The target was a protein from Sneathiella containing an Hpt (histidine phosphotransfer) domain, and the sequence used may be just one domain of it. The site was a helical surface mixing hydrophobic and acidic side chains. The binder was a 125-residue nanobody, with binding loops CDR1, CDR2 and CDR3.

Target sequence: MSENDHVPLGDIAFLDHIATNASPAAARALLESVPGAIFEELEKISNALVAKDSVALKSACHSLRGACYSIQATRLAETARQMEEIATDLTLAQDYLDYLQNVGAETVDWWTEFLDGGRYLEASEP

Starting nanobody: DVQLVESGGGSVQAGGSLRLSCAASGKNLNFWPMGWFRQAPGKEREGVAAGRVYGSKTYYADSVKGRFTVSLDNAENTVYLQMNSLKPEDTALYYCAADRKGTYRRLRVSSYDYWGQGTQVTVSS

Predicted complex (target, then binder):
């Protein structure tokens, strides 16, 4: 299921504004927190499905959608919205989970590539 | 907390194969980046291979690309490293690691928070 492939993973201009308008340390801390936050929200969705709890599932999808909107992660936000719409059909939601997880991983990969390439995020190697 | 336990190390002649396993407990691996690292005597710890259950991307050090394969088994809560065409320079203590924060700097040691105790791989000529 790839119906959101035409929706961008994120917004470079948004990321550039953060990187330009904060100190390098503040920008790095903010931008580096995003992958973990995405995975934490995806874990809540997975846990709701294991618990067969449609109310928790809908709530977790809504939360992920809002978080992704706030950082312009539009493809994941749209994918979370689609899951939210089917949250009362746990069989269908379970079938959609792999797609959602893959969009989440693609979003984090895209985000990490910006981090590795950004002027504030050029790594000092450990 | 996550506990990581490596196994499958041993001695093998050059050209041989080994399969390392890392059993994780206390945490679901579905979402957390997992990686294999190694440290030879007198050298710094270096990244070997990394991936996630979700997302098709896996990452390999240039020195092992084409010879090593990382894979993850959600049902067994286990990550594997298949090592083929082994060379003496692959001799090292191999560590499994998990990136709880999800920063996923691929093969960078500083991205990983949880570490196993290591399993020794020795490749003789």
């Amino acid at each position: 299921m790839s119906e959101n492939d035409h929706v961008p993973l994120g917004d470079i201009a948004f990321l550039d504004h953060i990187a330009t308008n904060a100190s390098p340390a503040a920008a790095r801390a903010l931008l580096e927190s995003v992958p973990g936050a995405i995975f934490e929200e995806l874990e809540k969705i997975s846990n709701a499905l294991v618990a067969k709890d449609s109310v928790a599932l809908k709530s977790a999808c809504h939360s992920l959608r809002g978080a992704c909107y706030s950082i312009q992660a539009t493809r994941l936000a749209e994918t979370a919205r689609q899951m939210e719409e089917i949250a009362t059909d746990l069989t269908l939601a379970q079938d959609y989970l792999d797609y959602l997880q893959n969009v989440g991983a693609e979003t984090v990969d895209w985000w990490t590539e910006f981090l590795d390439g950004g002027r504030y995020l050029e790594a000092s190697e450990p | 907390d996550v506990q990581l336990v490596e196994s499958g190390g041993g001695s093998v002649q050059a050209g041989g194969s080994l399969r390392l396993s890392c059993a994780a407990s206390g945490k679901n691996l579905n979402f957390w980046p997992m990686g294999w690292f190694r440290q030879a005597p007198g050298k710094e710890r270096e990244g070997v291979a990394a991936g996630r259950v979700y997302g098709s991307k896996t990452y390999y050090a240039d020195s092992v690309k084409g010879r090593f394969t990382v894979s993850l088994d959600n049902a067994e809560n286990t990550v594997y490293l298949q090592m083929n065409s082994l060379k003496p320079e692959d001799t090292a203590l191999y560590y499994c690691a998990a990136d709880r924060k999800g920063t996923y700097r691929r093969l960078r040691v500083s991205s990983y928070d949880y570490w196993g105790q290591g399993t020794q791989v020795t490749v003789s000529s």

Nothing was measured in a lab: every structure and effect came from computation. Numbering runs sequentially along each chain and follows no antibody scheme. Each round applied three edits to the template, the best nanobody so far. The first template had no reliable pose on the target, so its contacts were unknown.

## Round 1

Phe31 in CDR1 went to Tyr, and in CDR3 Tyr104 went to Arg and Tyr112 to Met. Computed binding went down. The variant also lacked a reliable pose, so no contacts could explain why.

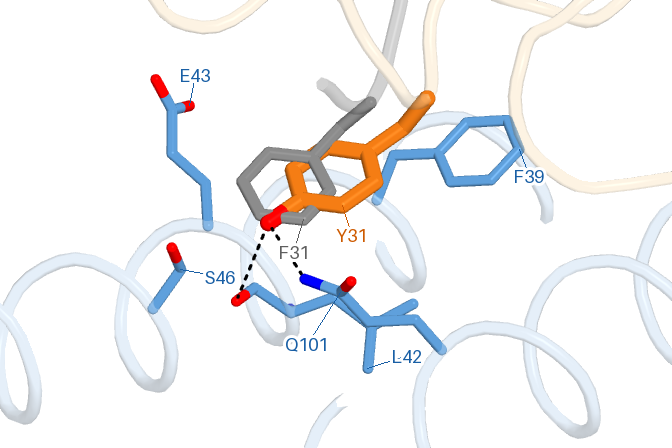
Phe31 to Tyr near target Phe39, Leu42 and Gln101, with the old side chain gray, the new one orange and target residues blue. The close-ups each come from a single predicted structure, whose polar contacts are dashed; only those that persist from model to model count as bonds in the text.

## Round 2

All edits fell in CDR3: Lys101 to Ser, Tyr104 to Arg and Arg106 to Val. Together they were predicted to weaken binding. The loop lost one net positive charge, but its placement stayed uncertain.

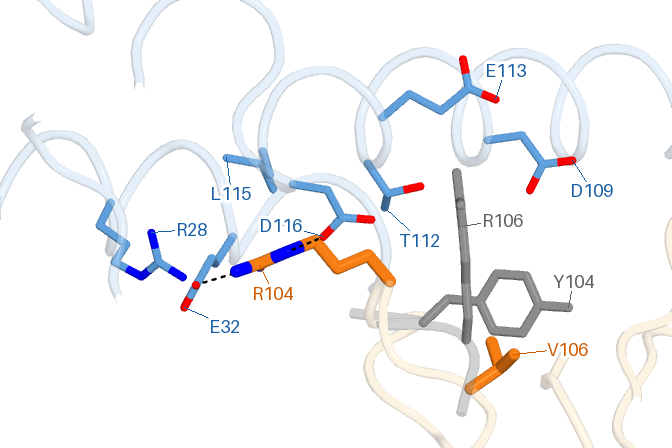
Tyr104 to Arg and Arg106 to Val near target Glu32, Glu113 and Asp116.

## Round 3

Gly55 to Tyr in CDR2 accompanied Lys101 to Tyr and Arg108 to Lys in CDR3. The modelled interface deteriorated. Two added aromatic rings brought no convincing pose.

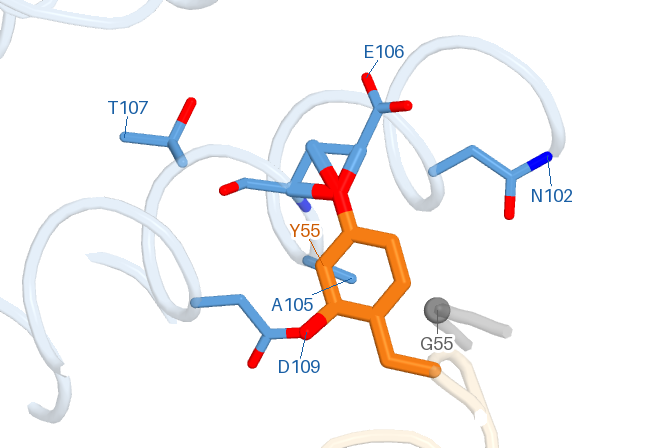
Gly55 to Tyr near target Asn102, Ala105 and Glu106.

## Round 4

The same positions took smaller residues: Gly55 to Asn, Lys101 to Gly and Arg108 to Ala. These were predicted to impair binding, again without a trustworthy pose to interpret.

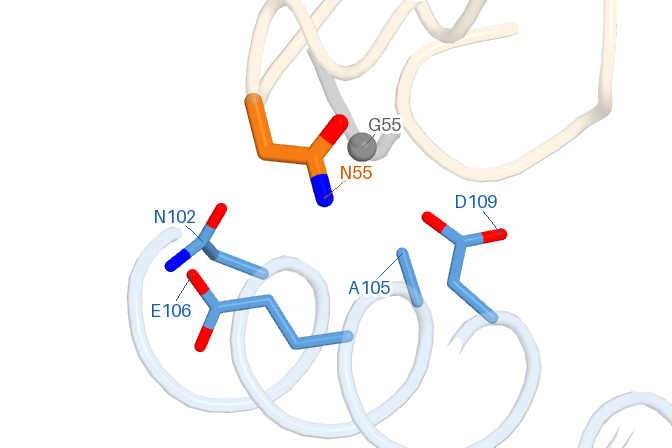
Gly55 to Asn near target Asn102, Glu106 and Asp109.

## Round 5

CDR2 received Tyr54 to Ala and Lys57 to His, and CDR3 received Thr103 to Glu. Computed binding fell, and the pose remained unresolved. Making the binder less positive may have suited the acidic surface poorly.

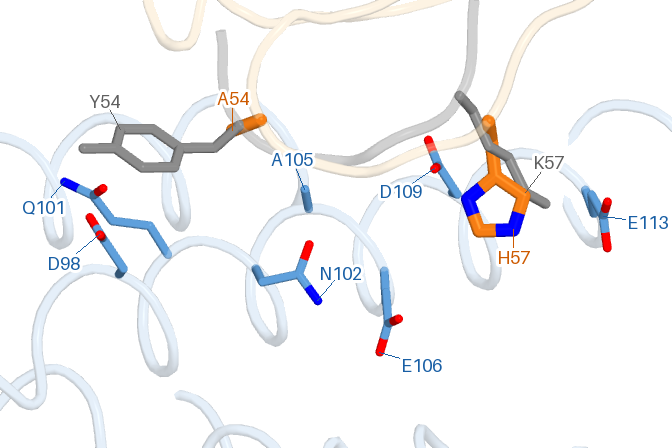
Tyr54 to Ala and Lys57 to His near target Asp98, Asp109 and Glu113.

## Round 6

Phe31 to Tyr was combined with Arg106 to Tyr and Arg108 to Asn, trading two CDR3 charges for neutral polar groups. The prediction was weaker binding, with no dependable pose to suggest a cause.

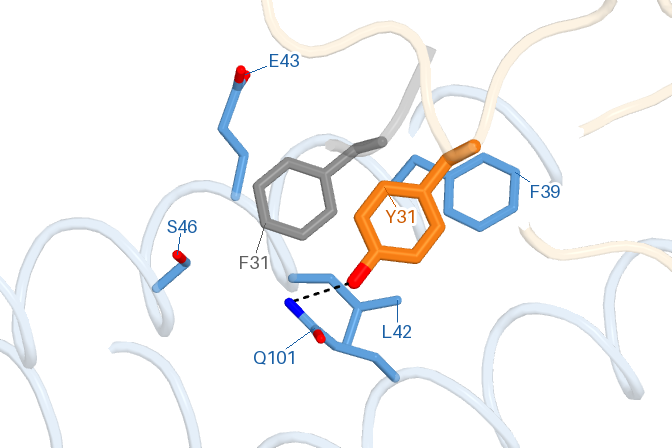
Phe31 to Tyr beside target Phe39, Leu42 and Glu43.

## Round 7

The edits were Tyr54 to Ser, Lys57 to Tyr and Arg106 to Asn. The modelled interface worsened, and no clear pose emerged. The starting nanobody was still the template.

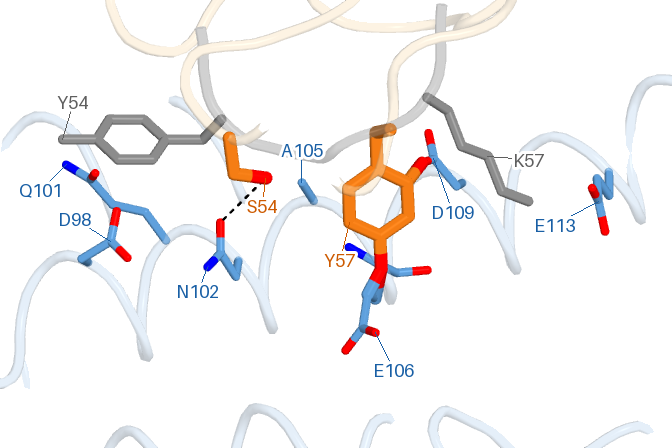
Lys57 to Tyr and Tyr54 to Ser near target Gln101, Asp109 and Glu113.

## Round 8

Pro33 in CDR1 went to Leu, while in CDR2 Tyr54 went to Lys and Tyr59 to Phe. Computed binding went up sharply, and all three edits entered the template.

A credible pose appeared. Lys54 formed a salt bridge with target Asp98, and both hydrogen-bonded to and lay against target Gln101. Phe59 rested on target Asp109, while Leu33 made no consistent contact. Lysine's charge pairing plausibly helped anchor the binder, though no edit was tested alone.

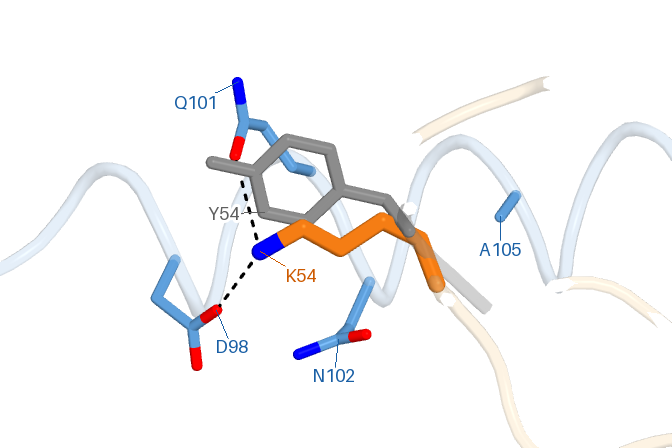
Tyr54 to Lys with target Asp98, Gln101 and Asn102.

## Round 9

The edits were Asn30 to Tyr, Arg52 to Val and Ser110 to Tyr. Asn30 had grazed target Gln101, Arg52 in CDR2 had lain against target Phe39 and salt-bridged target Asp109, and Ser110 had no steady partner.

The modelled interface deteriorated badly, losing its defined pose. Valine has neither arginine's reach nor its charge, which may explain the loss.

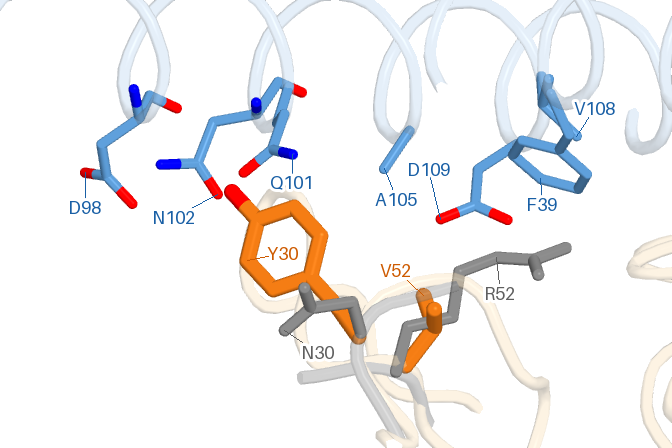
Arg52 to Val and Asn30 to Tyr, laid onto the template's pose, near target Phe39, Gln101 and Asp109.

## Round 10

Phe31 went to Tyr, Arg52 to Ile and Lys57 to Arg. Phe31 had nestled against target Phe39, Leu42 and Gln101. Arg52 had contacted target Phe39 and Asp109, and Lys57 had touched target Asp109 and paired with target Glu113.

The set was predicted to weaken binding greatly, and no reliable pose survived. Isoleucine could not form a salt bridge, and tyrosine's hydroxyl may have fitted poorly in a largely hydrophobic spot.

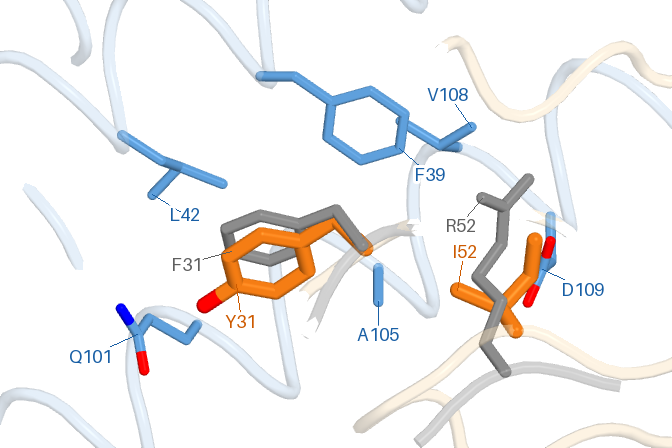
Phe31 to Tyr and Arg52 to Ile, laid onto the template's pose, near target Phe39, Leu42 and Asp109.

## Round 11

This round tried Arg52 to Lys, Ser56 to Lys and Arg105 to Trp. Arg52 had paired with target Asp109, Ser56 had hydrogen-bonded to target Glu106, and Arg105 had touched target Glu125.

Computed binding dropped steeply, and the pose became uncertain. Keeping a charge at binder position 52 was not enough here. Arginine's flat, branched tip may matter, or the two bulkier replacements may have been responsible.

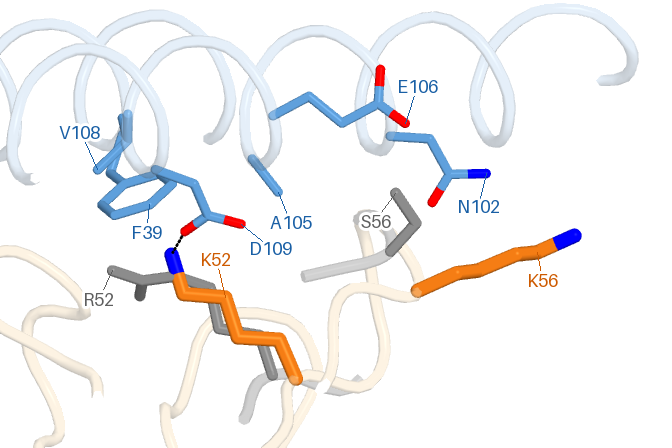
Arg52 to Lys and Ser56 to Lys near target Phe39, Glu106 and Asp109.

## Round 12

The edits were Lys57 to His, Lys101 to Gln and Tyr104 to Arg. Lys57 had contacted target Asp109 and Glu113, and Lys101 had brushed target Gly36. Tyr104 had hydrogen-bonded to target Glu32 and leaned on it and on target Thr112, Leu115 and Asp116.

The modelled interface improved, making this the template. His57 kept the Asp109 contact but not the Glu113 salt bridge, binder Gln101 grazed target Phe39, and Arg104 had no steady partner. These contacts hardly explained the gain, but the loops may have settled better: binder Thr103 reached target Pro35 and Phe39, and binder Phe31 reached target Ala105, although Arg52 left Phe39.

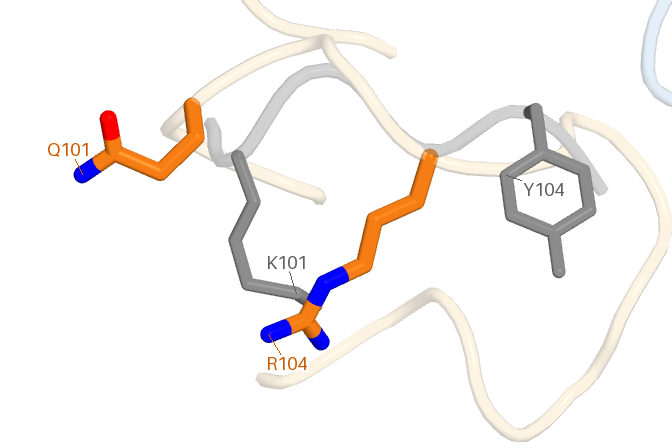
Tyr104 to Arg and Lys101 to Gln, with the old binder laid onto the new pose and no target residue close enough to draw.

## Round 13

Arg52 went to Pro, and Arg106 and Arg108 each went to Val. Arg52 had contacted target Ala105 and Asp109. Arg106 had hydrogen-bonded to the backbone of target Asp109 and salt-bridged target Glu113 and Asp116, while Arg108 had paired with target Glu125.

The edits were predicted to impair binding severely, leaving no credible pose. Removing three charges facing acidic residues was the likely reason.

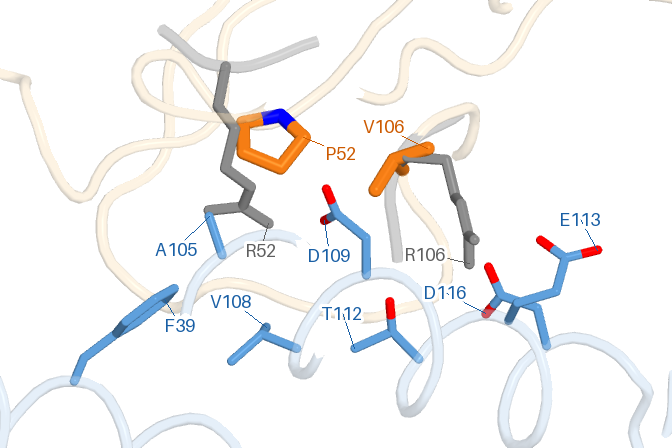
Arg106 to Val and Arg52 to Pro, laid onto the template's pose, near target Asp109, Glu113 and Asp116.

## Round 14

Val53 went to Gly, Phe59 back to Tyr and Arg106 to Pro. Val53 had no lasting contact, Phe59 had rested on target Asp109, and Arg106 had bonded to target Asp109, Glu113 and Asp116.

Computed binding rose, and the edits were carried forward. Tyr59 hydrogen-bonded to target Asp109 and lay across it, Thr112 and Glu113. Pro106 sat on target Thr112, and Gly53 made no steady contact. Binder His57 gained packing and a hydrogen bond with target Glu113, and Arg52 pressed against Asp109. This richer CDR2 network may have outweighed Arg106's lost salt bridges.

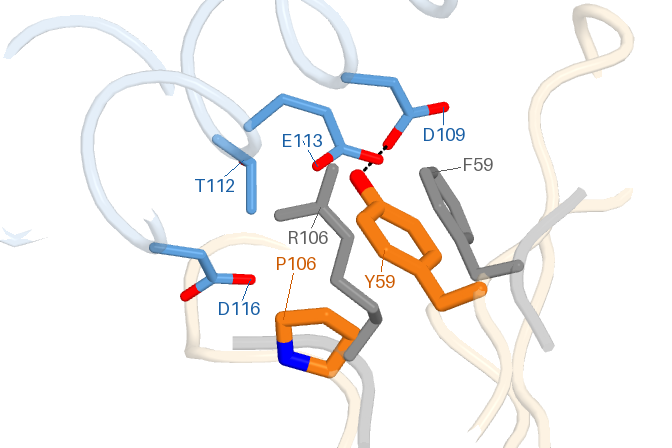
Arg106 to Pro and Phe59 to Tyr with target Asp109, Thr112 and Glu113.

## Round 15

The edits were Asn30 to Ile, Gly102 to Val and Arg105 to Lys. Asn30 had skimmed target Gln101, and Gly102 target Phe39 and Val108. Arg105 had lain against target Leu115 and Asp116, bonding to the former's backbone and salt-bridging the latter.

The modelled interface deteriorated markedly, and the pose shifted. Ile30 still only skimmed, while Val102 pressed on target Pro35, Phe39, Val108 and Thr112. Lys105 kept Asp116 but lost Leu115, which binder Arg104 now touched. Phe31 left target Ala105, and at target Asp109, Arg52 lost its packing and Tyr59 its hydrogen bond. Valine's bulk may have levered the binder out of place.

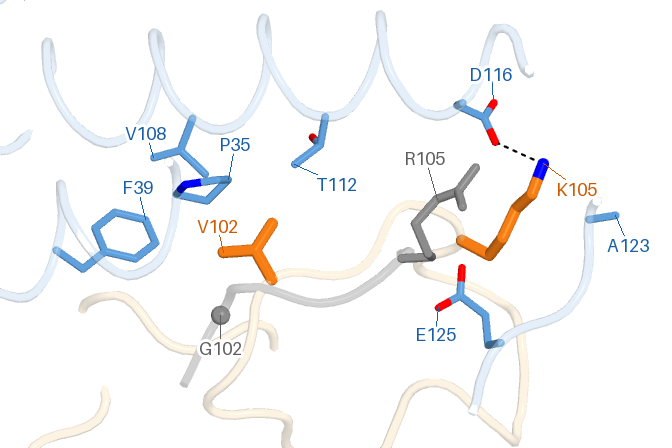
Arg105 to Lys and Gly102 to Val with target Pro35, Phe39, Val108 and Asp116.

## Round 16

CDR2 received Arg52 to His, Ser56 to Gly and Tyr59 to His. Arg52 and Tyr59 had both gripped target Asp109, and Ser56 had hydrogen-bonded to target Glu106 through its side chain and backbone.

Much weaker binding was predicted, without a dependable pose. The shorter replacements probably could not sustain that network.

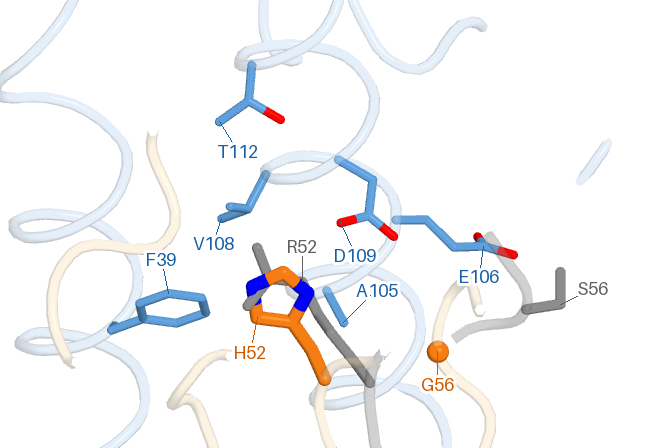
Arg52 to His and Ser56 to Gly near target Phe39, Glu106 and Asp109.

## Round 17

Phe31 went to Val, Arg52 to Trp and Arg105 to Thr. Phe31 had covered target Phe39, Leu42, Gln101 and Ala105, and the arginines had paired with target Asp109 and Asp116, respectively.

Computed binding plunged, and the binder had no clear placement. Losing the aromatic contact and both salt bridges together was a plausible cause.

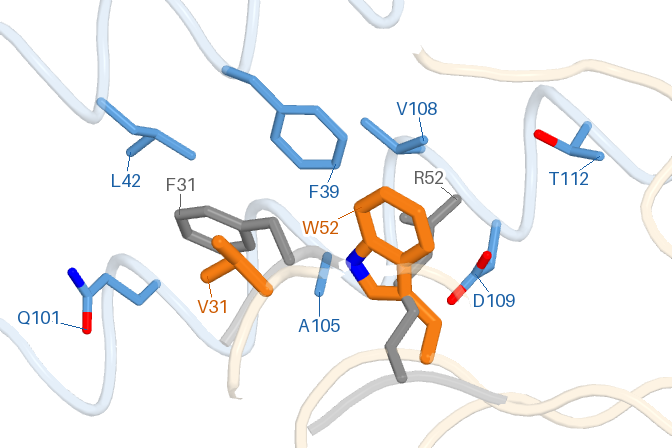
Arg52 to Trp and Phe31 to Val, laid onto the template's pose, near target Phe39, Leu42 and Asp109.

## Round 18

The edits were Gly55 to Leu, His57 to Tyr and Arg105 to Tyr. Gly55's backbone had hydrogen-bonded to target Asn102, His57 had contacted target Asp109 and Glu113, and Arg105 had held target Leu115 and Asp116.

They were predicted to impair binding heavily, and the pose was no longer reliable. Leucine may have strained the loop where glycine fitted, and tyrosine could not salt-bridge Asp116.

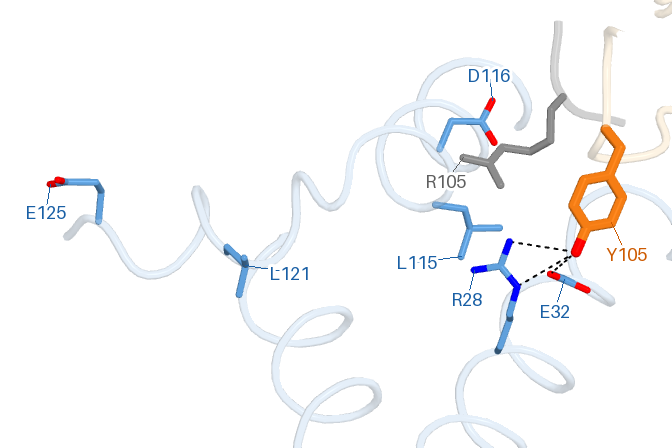
Arg105 to Tyr near target Leu115, Asp116 and Glu125.

## What this target wants

The best design came from round 14. Its computed binding was far above the start's, with a moderately confident interface.

Final nanobody: DVQLVESGGGSVQAGGSLRLSCAASGKNLNFWLMGWFRQAPGKEREGVAAGRGKGSHTYYADSVKGRFTVSLDNAENTVYLQMNSLKPEDTALYYCAADRQGTRRPLRVSSYDYWGQGTQVTVSS

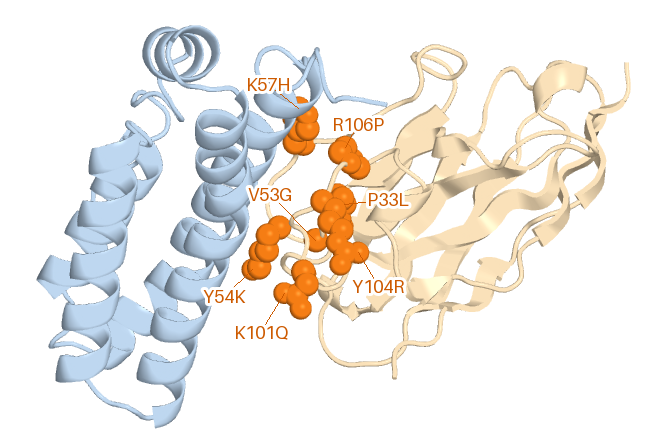
The final complex, with the target pale blue, the binder pale orange and side chains differing from the start as orange spheres.

The predictions favored a binder whose CDR2 met the target's acidic helix with positive charges and hydrogen-bond donors: Lys54 for target Asp98 and Gln101, Arg52 and Tyr59 for target Asp109, Ser56 for target Glu106, and His57 for target Glu113. Flexible Gly55 offered its backbone to target Asn102. On the hydrophobic side, they favored the binder's aromatic Phe31 against target Phe39 and Leu42, and compact Thr103 against target Pro35 and Phe39. Binder Arg105 held target Leu115 and Asp116, with Pro106 on target Thr112.

The predictions argued against replacing Arg52 or Arg105, or adding bulk at binder Gly55 or Gly102, though each such edit came with others. Extra contacts at one position did not ensure better computed binding, and some salt bridges proved dispensable. Preserving the CDR2 network, especially around target Asp109, appeared to matter more.